# Nanobody design against a bacterial ArsR-type helix-turn-helix domain

A leucine sits at the centre of this site on a bacterial HTH ArsR-type domain-containing protein, offering a hydrophobic foothold among several glutamates. The binder is a 125-residue nanobody (VHH). All structures and outcomes here are predicted by modelling, and none has been checked by experiment.

Target: MRPFKHLPLSEFVLERLFYALSDPVRLEIVRLLAELGEASCGELDGGRAKSTMSHHFRVLRDAGLVQTQTIGTTHMNSLRREDLSNRFPGLLETILSQRE

Starting nanobody: QVQLQESGGGLVQPGGSLRLSCAASGFTDPPKTMGWFRQAPGKEREFVAASLVKHSRTNYADSVKGRFTISTDNAKNTVYLQMNSLNSGDTAVYYCAASSGLHYYGEREEEYDYWGQGTQVTVSS

Residues are numbered sequentially along each chain, not by an antibody scheme. The central leucine is target Leu32, with Glu28, Arg31, Glu35 and Leu36 on the same helix, Glu43 nearby, and Arg99 and Glu100 in the C-terminal tail. Edits are always to the nanobody. Each variant is made from and compared with the template, the best design so far.

1. Tyr105Leu replaces a CDR3 ring that lies against target Arg31 and Arg99. Predicted binding is greatly reduced, and the model finds no reliable placement for the nanobody. A flat aromatic ring probably suits these arginines better than a branched aliphatic side chain does.

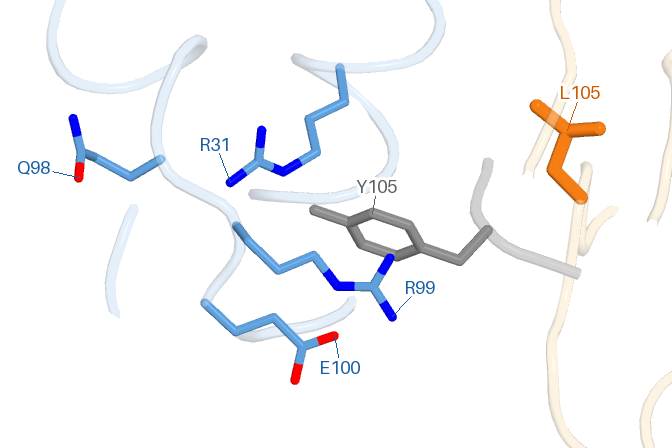
Tyr105Leu overlaid on the template's pose near target Arg31 and Arg99, with the old side chain gray, the new one orange and target residues blue. In every panel, a dashed line is a polar contact in that particular model; the text goes by what most predictions agree on, which may be fewer bonds.

2. Tyr104Asn alters the neighbouring CDR3 residue, which rests on target Arg31 and Leu32 and hydrogen-bonds to Glu28 through its backbone. This is predicted to diminish binding sharply, leaving no dependable pose. Asparagine could still make a backbone bond, so the likely loss is the ring's coverage of the helix.

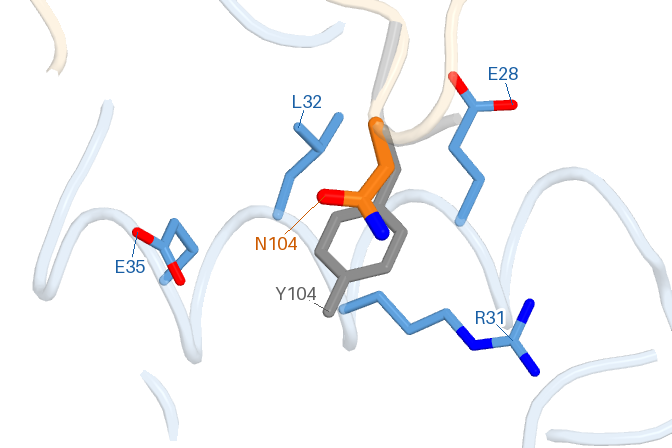
Tyr104Asn beside target Glu28, Arg31, Leu32 and Glu35.

3. Leu102Tyr enlarges a CDR3 residue touching target Leu32 and Glu43. Predicted binding is improved, and this becomes the template. Tyrosine keeps both contacts, reaches Leu36 and forms a backbone-to-backbone hydrogen bond with Glu43. Nanobody His103 also meets target Gly46, and Tyr104 settles against Glu28. Spanning both leucines seems to outweigh the loss of a salt bridge between nanobody Glu107 and target Arg99.

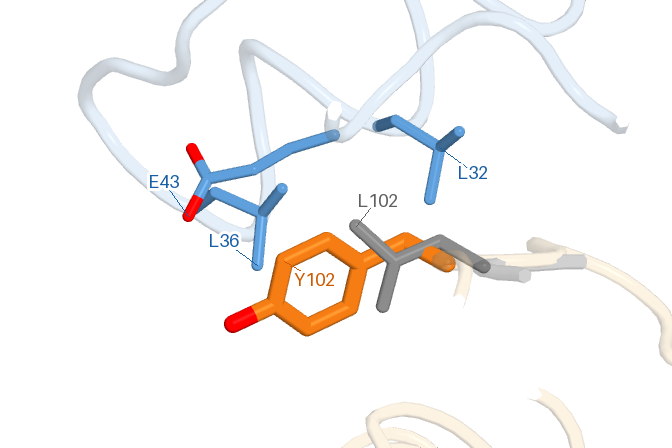
Leu102Tyr with target Leu32, Leu36 and Glu43.

4. Tyr102Arg + Tyr104Asn removes two rings that together cover target Glu28, Arg31, Leu32, Leu36 and Glu43. Predicted binding falls steeply, with no trustworthy pose. Asn104 was already damaging alone, so this says little about arginine at 102.

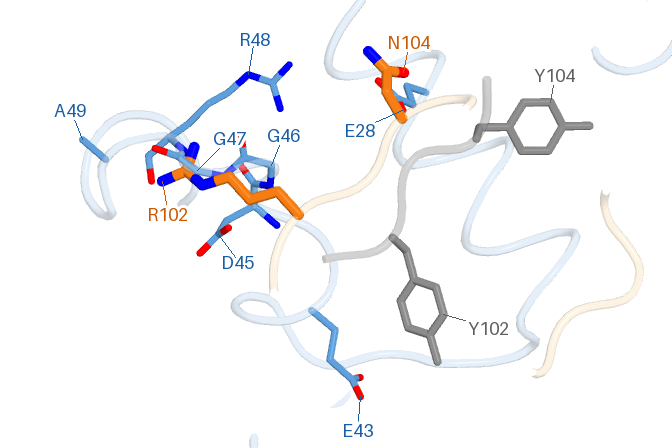
Tyr102Arg + Tyr104Asn overlaid on the template's pose, with target Glu28, Glu43 and Asp45.

5. Ser56Tyr + Asn59Tyr + Tyr105Leu pairs two CDR2 edits with one in CDR3. Ser56 grazes target Glu35, Asn59 has no lasting contact, and Tyr105 now only brushes Glu28, Arg31 and Glu100. Predicted binding is greatly reduced, and placement becomes uncertain. Leu105 is a plausible cause given variant 1, although the added tyrosines may contribute.

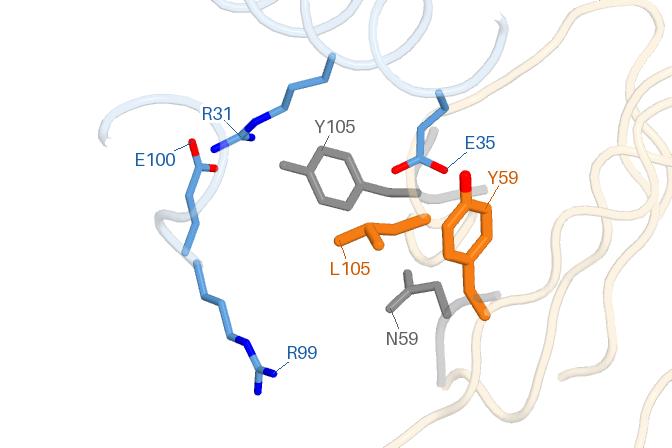
Asn59Tyr and Tyr105Leu near target Arg31, Glu35, Arg99 and Glu100.

6. Lys32Asn + Tyr102Trp + Tyr105Phe changes a CDR1 lysine lying against target Glu43, the ring spanning the two leucines, and the lightly engaged Tyr105. The combination is predicted to diminish binding severely, and no convincing pose emerges. A lost positive charge, an oversized ring or a missing hydroxyl could each be responsible.

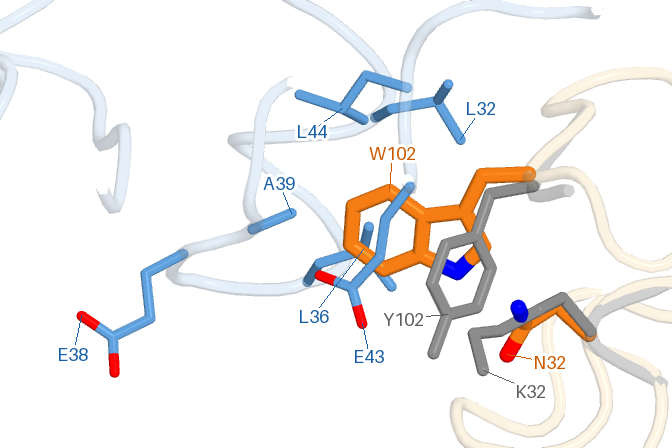
Lys32Asn and Tyr102Trp overlaid on the template's pose, with target Leu32, Leu36 and Glu43.

7. Arg57Tyr swaps a CDR2 residue that leans on target Glu35. Predicted binding is essentially unchanged, so the template stays. Tyrosine makes the same contact, and nanobody Leu52 now touches Glu35 too. The position apparently does not need a positive charge, despite its acidic partner.

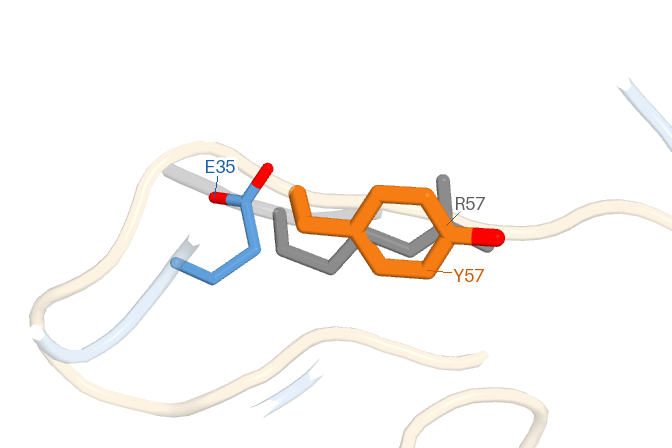
Arg57Tyr against target Glu35.

8. Ser56Asp + Arg57Tyr + Gly101Thr edits two CDR2 residues at target Glu35 and a CDR3 glycine that just reaches Glu43. Together they are predicted to boost binding, and all three enter the template. Thr101 lies against target Glu43 and Gly46, Tyr57 adds a backbone hydrogen bond to Glu35, and Asp56 remains peripheral. Elsewhere, nanobody Leu52 meets Glu35, Asn59 hydrogen-bonds to target Arg99, and Tyr105 bonds to the backbone of Glu100. Threonine may fill space that glycine left empty, but its share of the gain is not isolated.

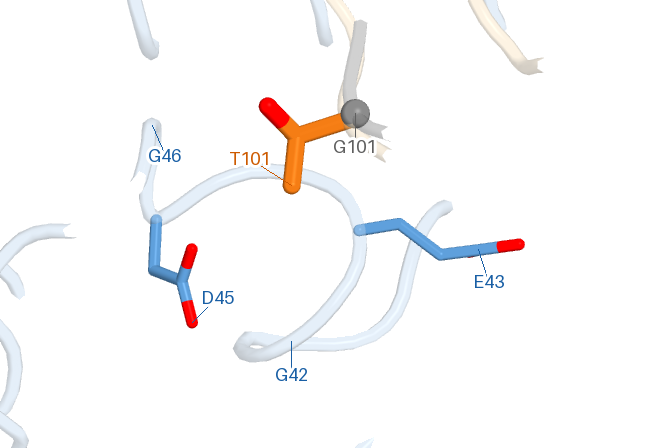
Gly101Thr among target Gly42, Glu43, Asp45 and Gly46.

9. His55Lys changes the CDR2 residue resting on target Leu36. Predicted binding stays about level, and the edit is not kept. Lysine preserves the contact, presumably through its aliphatic stem. The hydrogen bonds from nanobody Tyr57 and Asn59 disappear at little apparent cost.

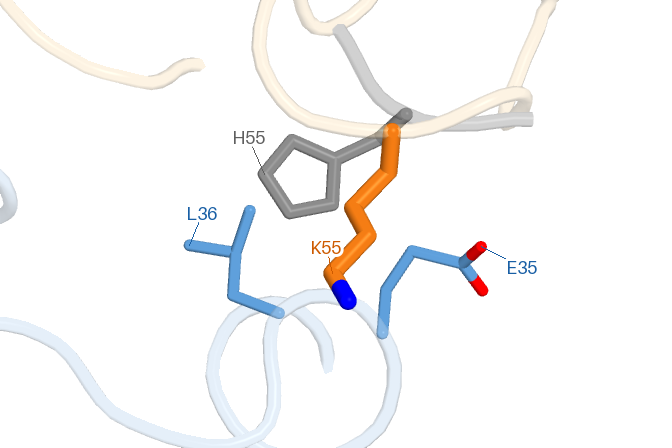
His55Lys beside target Glu35 and Leu36.

10. Leu52Asn + Tyr102Lys replaces a CDR2 leucine touching target Leu32 and Glu35, along with the ring over Leu32, Leu36 and Glu43. Predicted binding is greatly reduced, and the complex cannot be modelled with confidence. Both edits take hydrophobic cover from target Leu32, a likely explanation, though their effects cannot be separated.

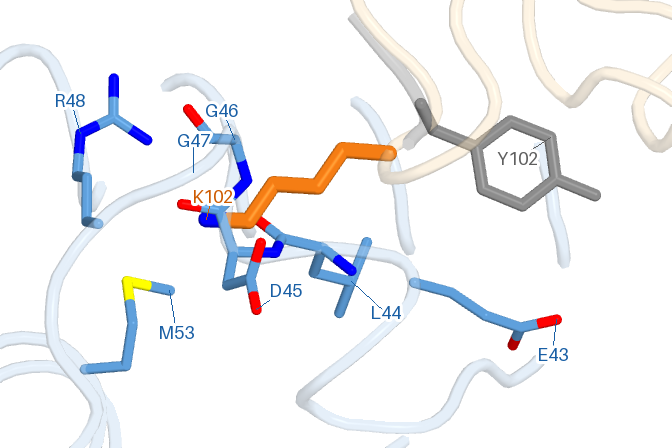
Tyr102Lys overlaid on the template's pose, near target Glu43, Asp45 and Gly46.

11. Asp56Lys + His103Thr alters two marginal residues, the first grazing target Glu35 and the second Glu28, Leu32 and Gly46. The pair is predicted to diminish binding. Both replacements remain marginal. Nanobody Tyr105 gains contacts with target Glu28 and Arg31, and Arg108 bonds to the Gly46 backbone, while CDR2 loses the Leu52 contact with Glu35 and the Tyr57 and Asn59 hydrogen bonds. Similar bond losses were tolerated in variant 9, so the contacts do not fully explain the decline.

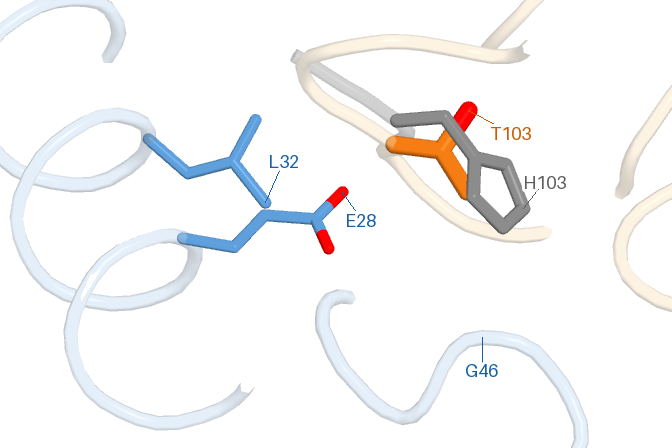
His103Thr near target Glu28, Leu32 and Gly46.

12. His55Leu puts an aliphatic side chain where histidine meets target Leu36. Predicted binding drops sharply. Leucine still touches Leu36, but nanobody Lys32 leaves Glu43, and Leu52 leaves both target Leu32 and Glu35. The branched side chain may shift the loops, costing more than a leucine pairing returns.

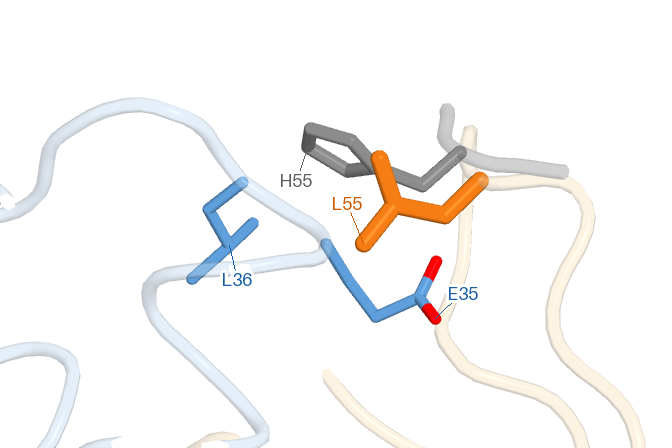
His55Leu next to target Glu35 and Leu36.

13. Tyr57Lys + Tyr105Trp replaces one tyrosine at target Glu35 and another that contacts Arg99 and hydrogen-bonds to the Glu100 backbone. Predicted binding is roughly unchanged, and the template stands. Lys57 touches Glu35 without the backbone bond, and Trp105 lies against Arg31 and Arg99. Nanobody Leu52 loses Glu35, and Asn59 its bond to Arg99. The result fits a preference for a large aromatic side chain at 105.

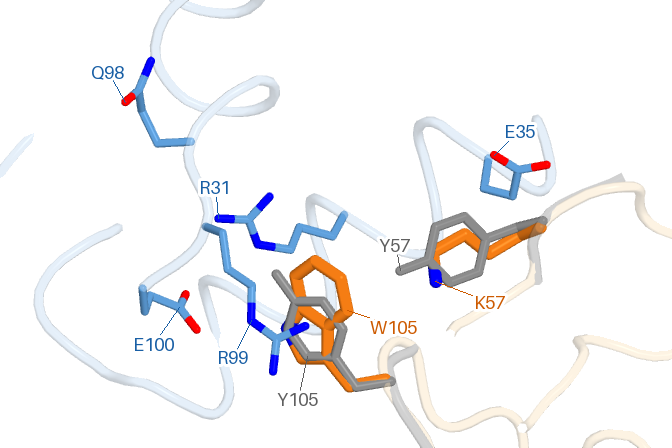
Tyr57Lys + Tyr105Trp with target Arg31, Glu35, Arg99 and Glu100.

14. Lys32Glu reverses the charge of the CDR1 residue against target Glu43. Predicted binding is greatly reduced, with no credible pose. Repulsion between the two carboxylates is the likely reason.

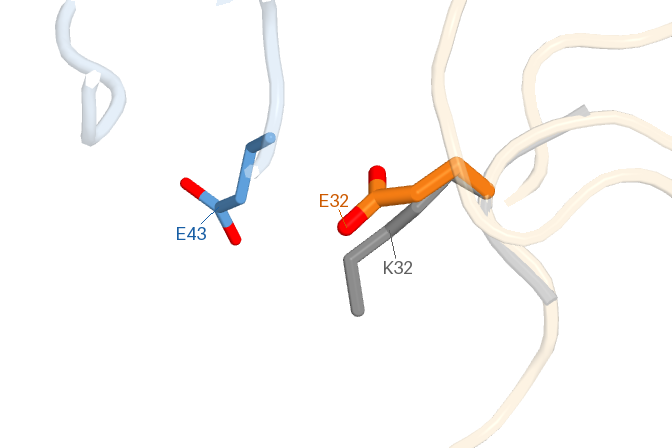
Lys32Glu overlaid on the template's pose beside target Glu43.

15. His55Gly + Gly106Ala removes the side chain on target Leu36 and adds a methyl group at a CDR3 position with no stable contact. Predicted binding is improved, and both edits are carried forward. Gly55 only brushes Glu35, but nanobody Lys54 now lies on Leu36 and hydrogen-bonds to the backbone of target Glu38. The Leu52 contact and Tyr57 backbone bond with Glu35 are lost. Glycine may let CDR2 reshape, while Ala106, still away from the target, may steady CDR3. Neither edit is tried alone.

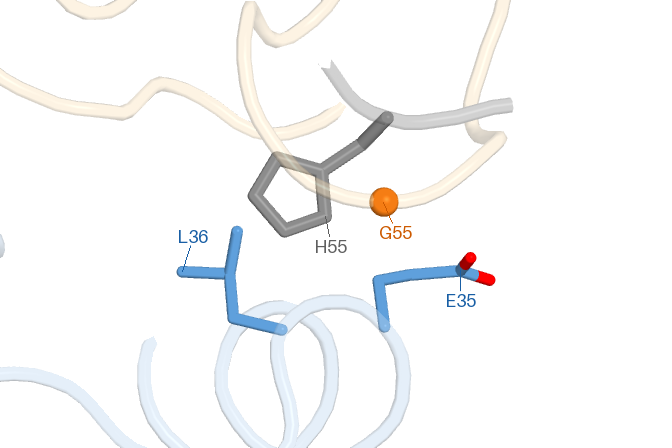
His55Gly near target Glu35 and Leu36.

16. Leu52His + Tyr104Glu + Tyr105Lys replaces the leucine on target Leu32, the ring along the helix from Glu28 to Glu35, and the ring at Glu100. This is predicted to diminish binding drastically, and no reliable pose remains. Much hydrophobic surface goes at once, and Glu104 would bring negative charge near target glutamates. No single edit can be blamed.

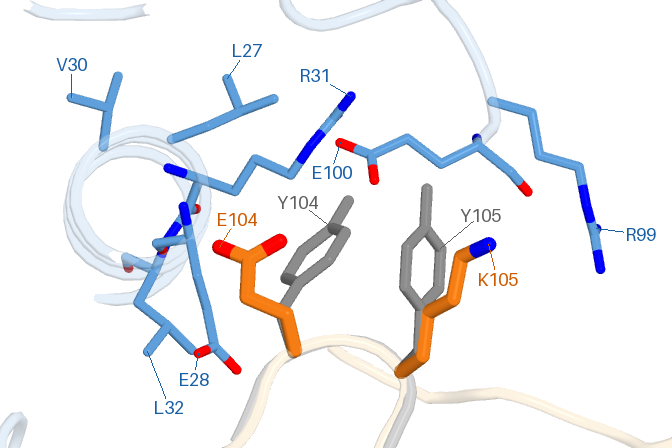
Tyr104Glu and Tyr105Lys overlaid on the template's pose, with target Glu28, Arg31, Leu32 and Glu100.

17. Tyr102Ile shortens the residue that spans target Leu32 and Leu36 and bonds to the Glu43 backbone. Predicted binding is greatly reduced. Isoleucine still touches Leu32 and Glu43 but loses Leu36 and the hydrogen bond. Nanobody Lys54 trades Leu36 for a salt bridge with Glu43, while Lys32 and Leu52 lose their contacts. As in variant 3, the tyrosine's reach appears to matter more than a salt bridge.

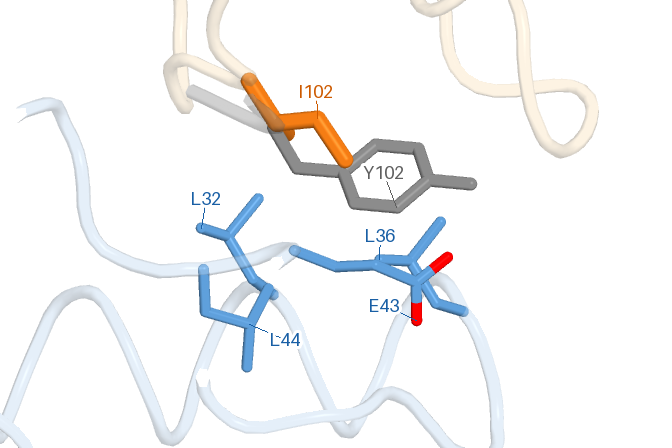
Tyr102Ile with target Leu32, Leu36, Glu43 and Leu44.

The best design is variant 15, which differs from the start by His55Gly + Ser56Asp + Arg57Tyr + Gly101Thr + Leu102Tyr + Gly106Ala. Its predicted binding is greatly improved over the start, and its interface is modelled with confidence.

Final nanobody: QVQLQESGGGLVQPGGSLRLSCAASGFTDPPKTMGWFRQAPGKEREFVAASLVKGDYTNYADSVKGRFTISTDNAKNTVYLQMNSLNSGDTAVYYCAASSTYHYYAEREEEYDYWGQGTQVTVSS

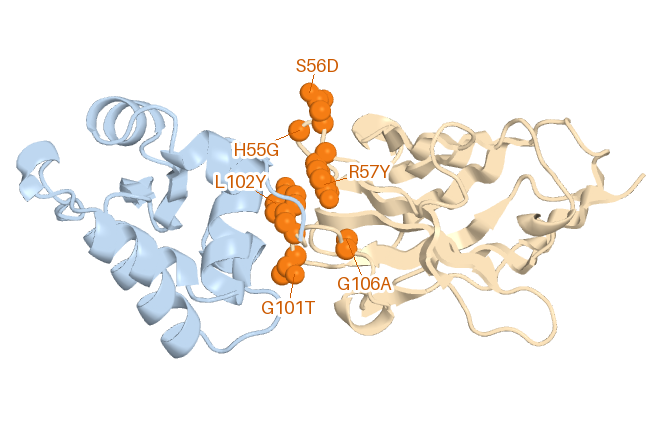
The final complex, with the target pale blue, the nanobody pale orange and side chains that differ from the start as orange spheres.

## What the target wants

The predictions favor aromatic cover of the helix carrying target Leu32 and Leu36. Nanobody Tyr102 spans both leucines and bonds to the Glu43 backbone, Tyr104 covers the stretch from Glu28 to Glu35, and position 105 suits tyrosine, or apparently tryptophan, toward the target's tail.

Around that core, they favor lysine at nanobody position 32, facing Glu43, and retaining Leu52 on the central leucine. Thr101 and Gly55 both arrive within beneficial combinations, the latter with Lys54 taking over target Leu36. Position 57 is permissive, with arginine, tyrosine and lysine all touching Glu35.

The edits to avoid, on these predictions, are glutamate at nanobody position 32, leucine at 55 or 105, isoleucine at 102 and asparagine at 104. Although the site is acidic, no variant that introduces a lysine or arginine improves predicted binding, so charge matching looks a poor substitute for well-placed rings.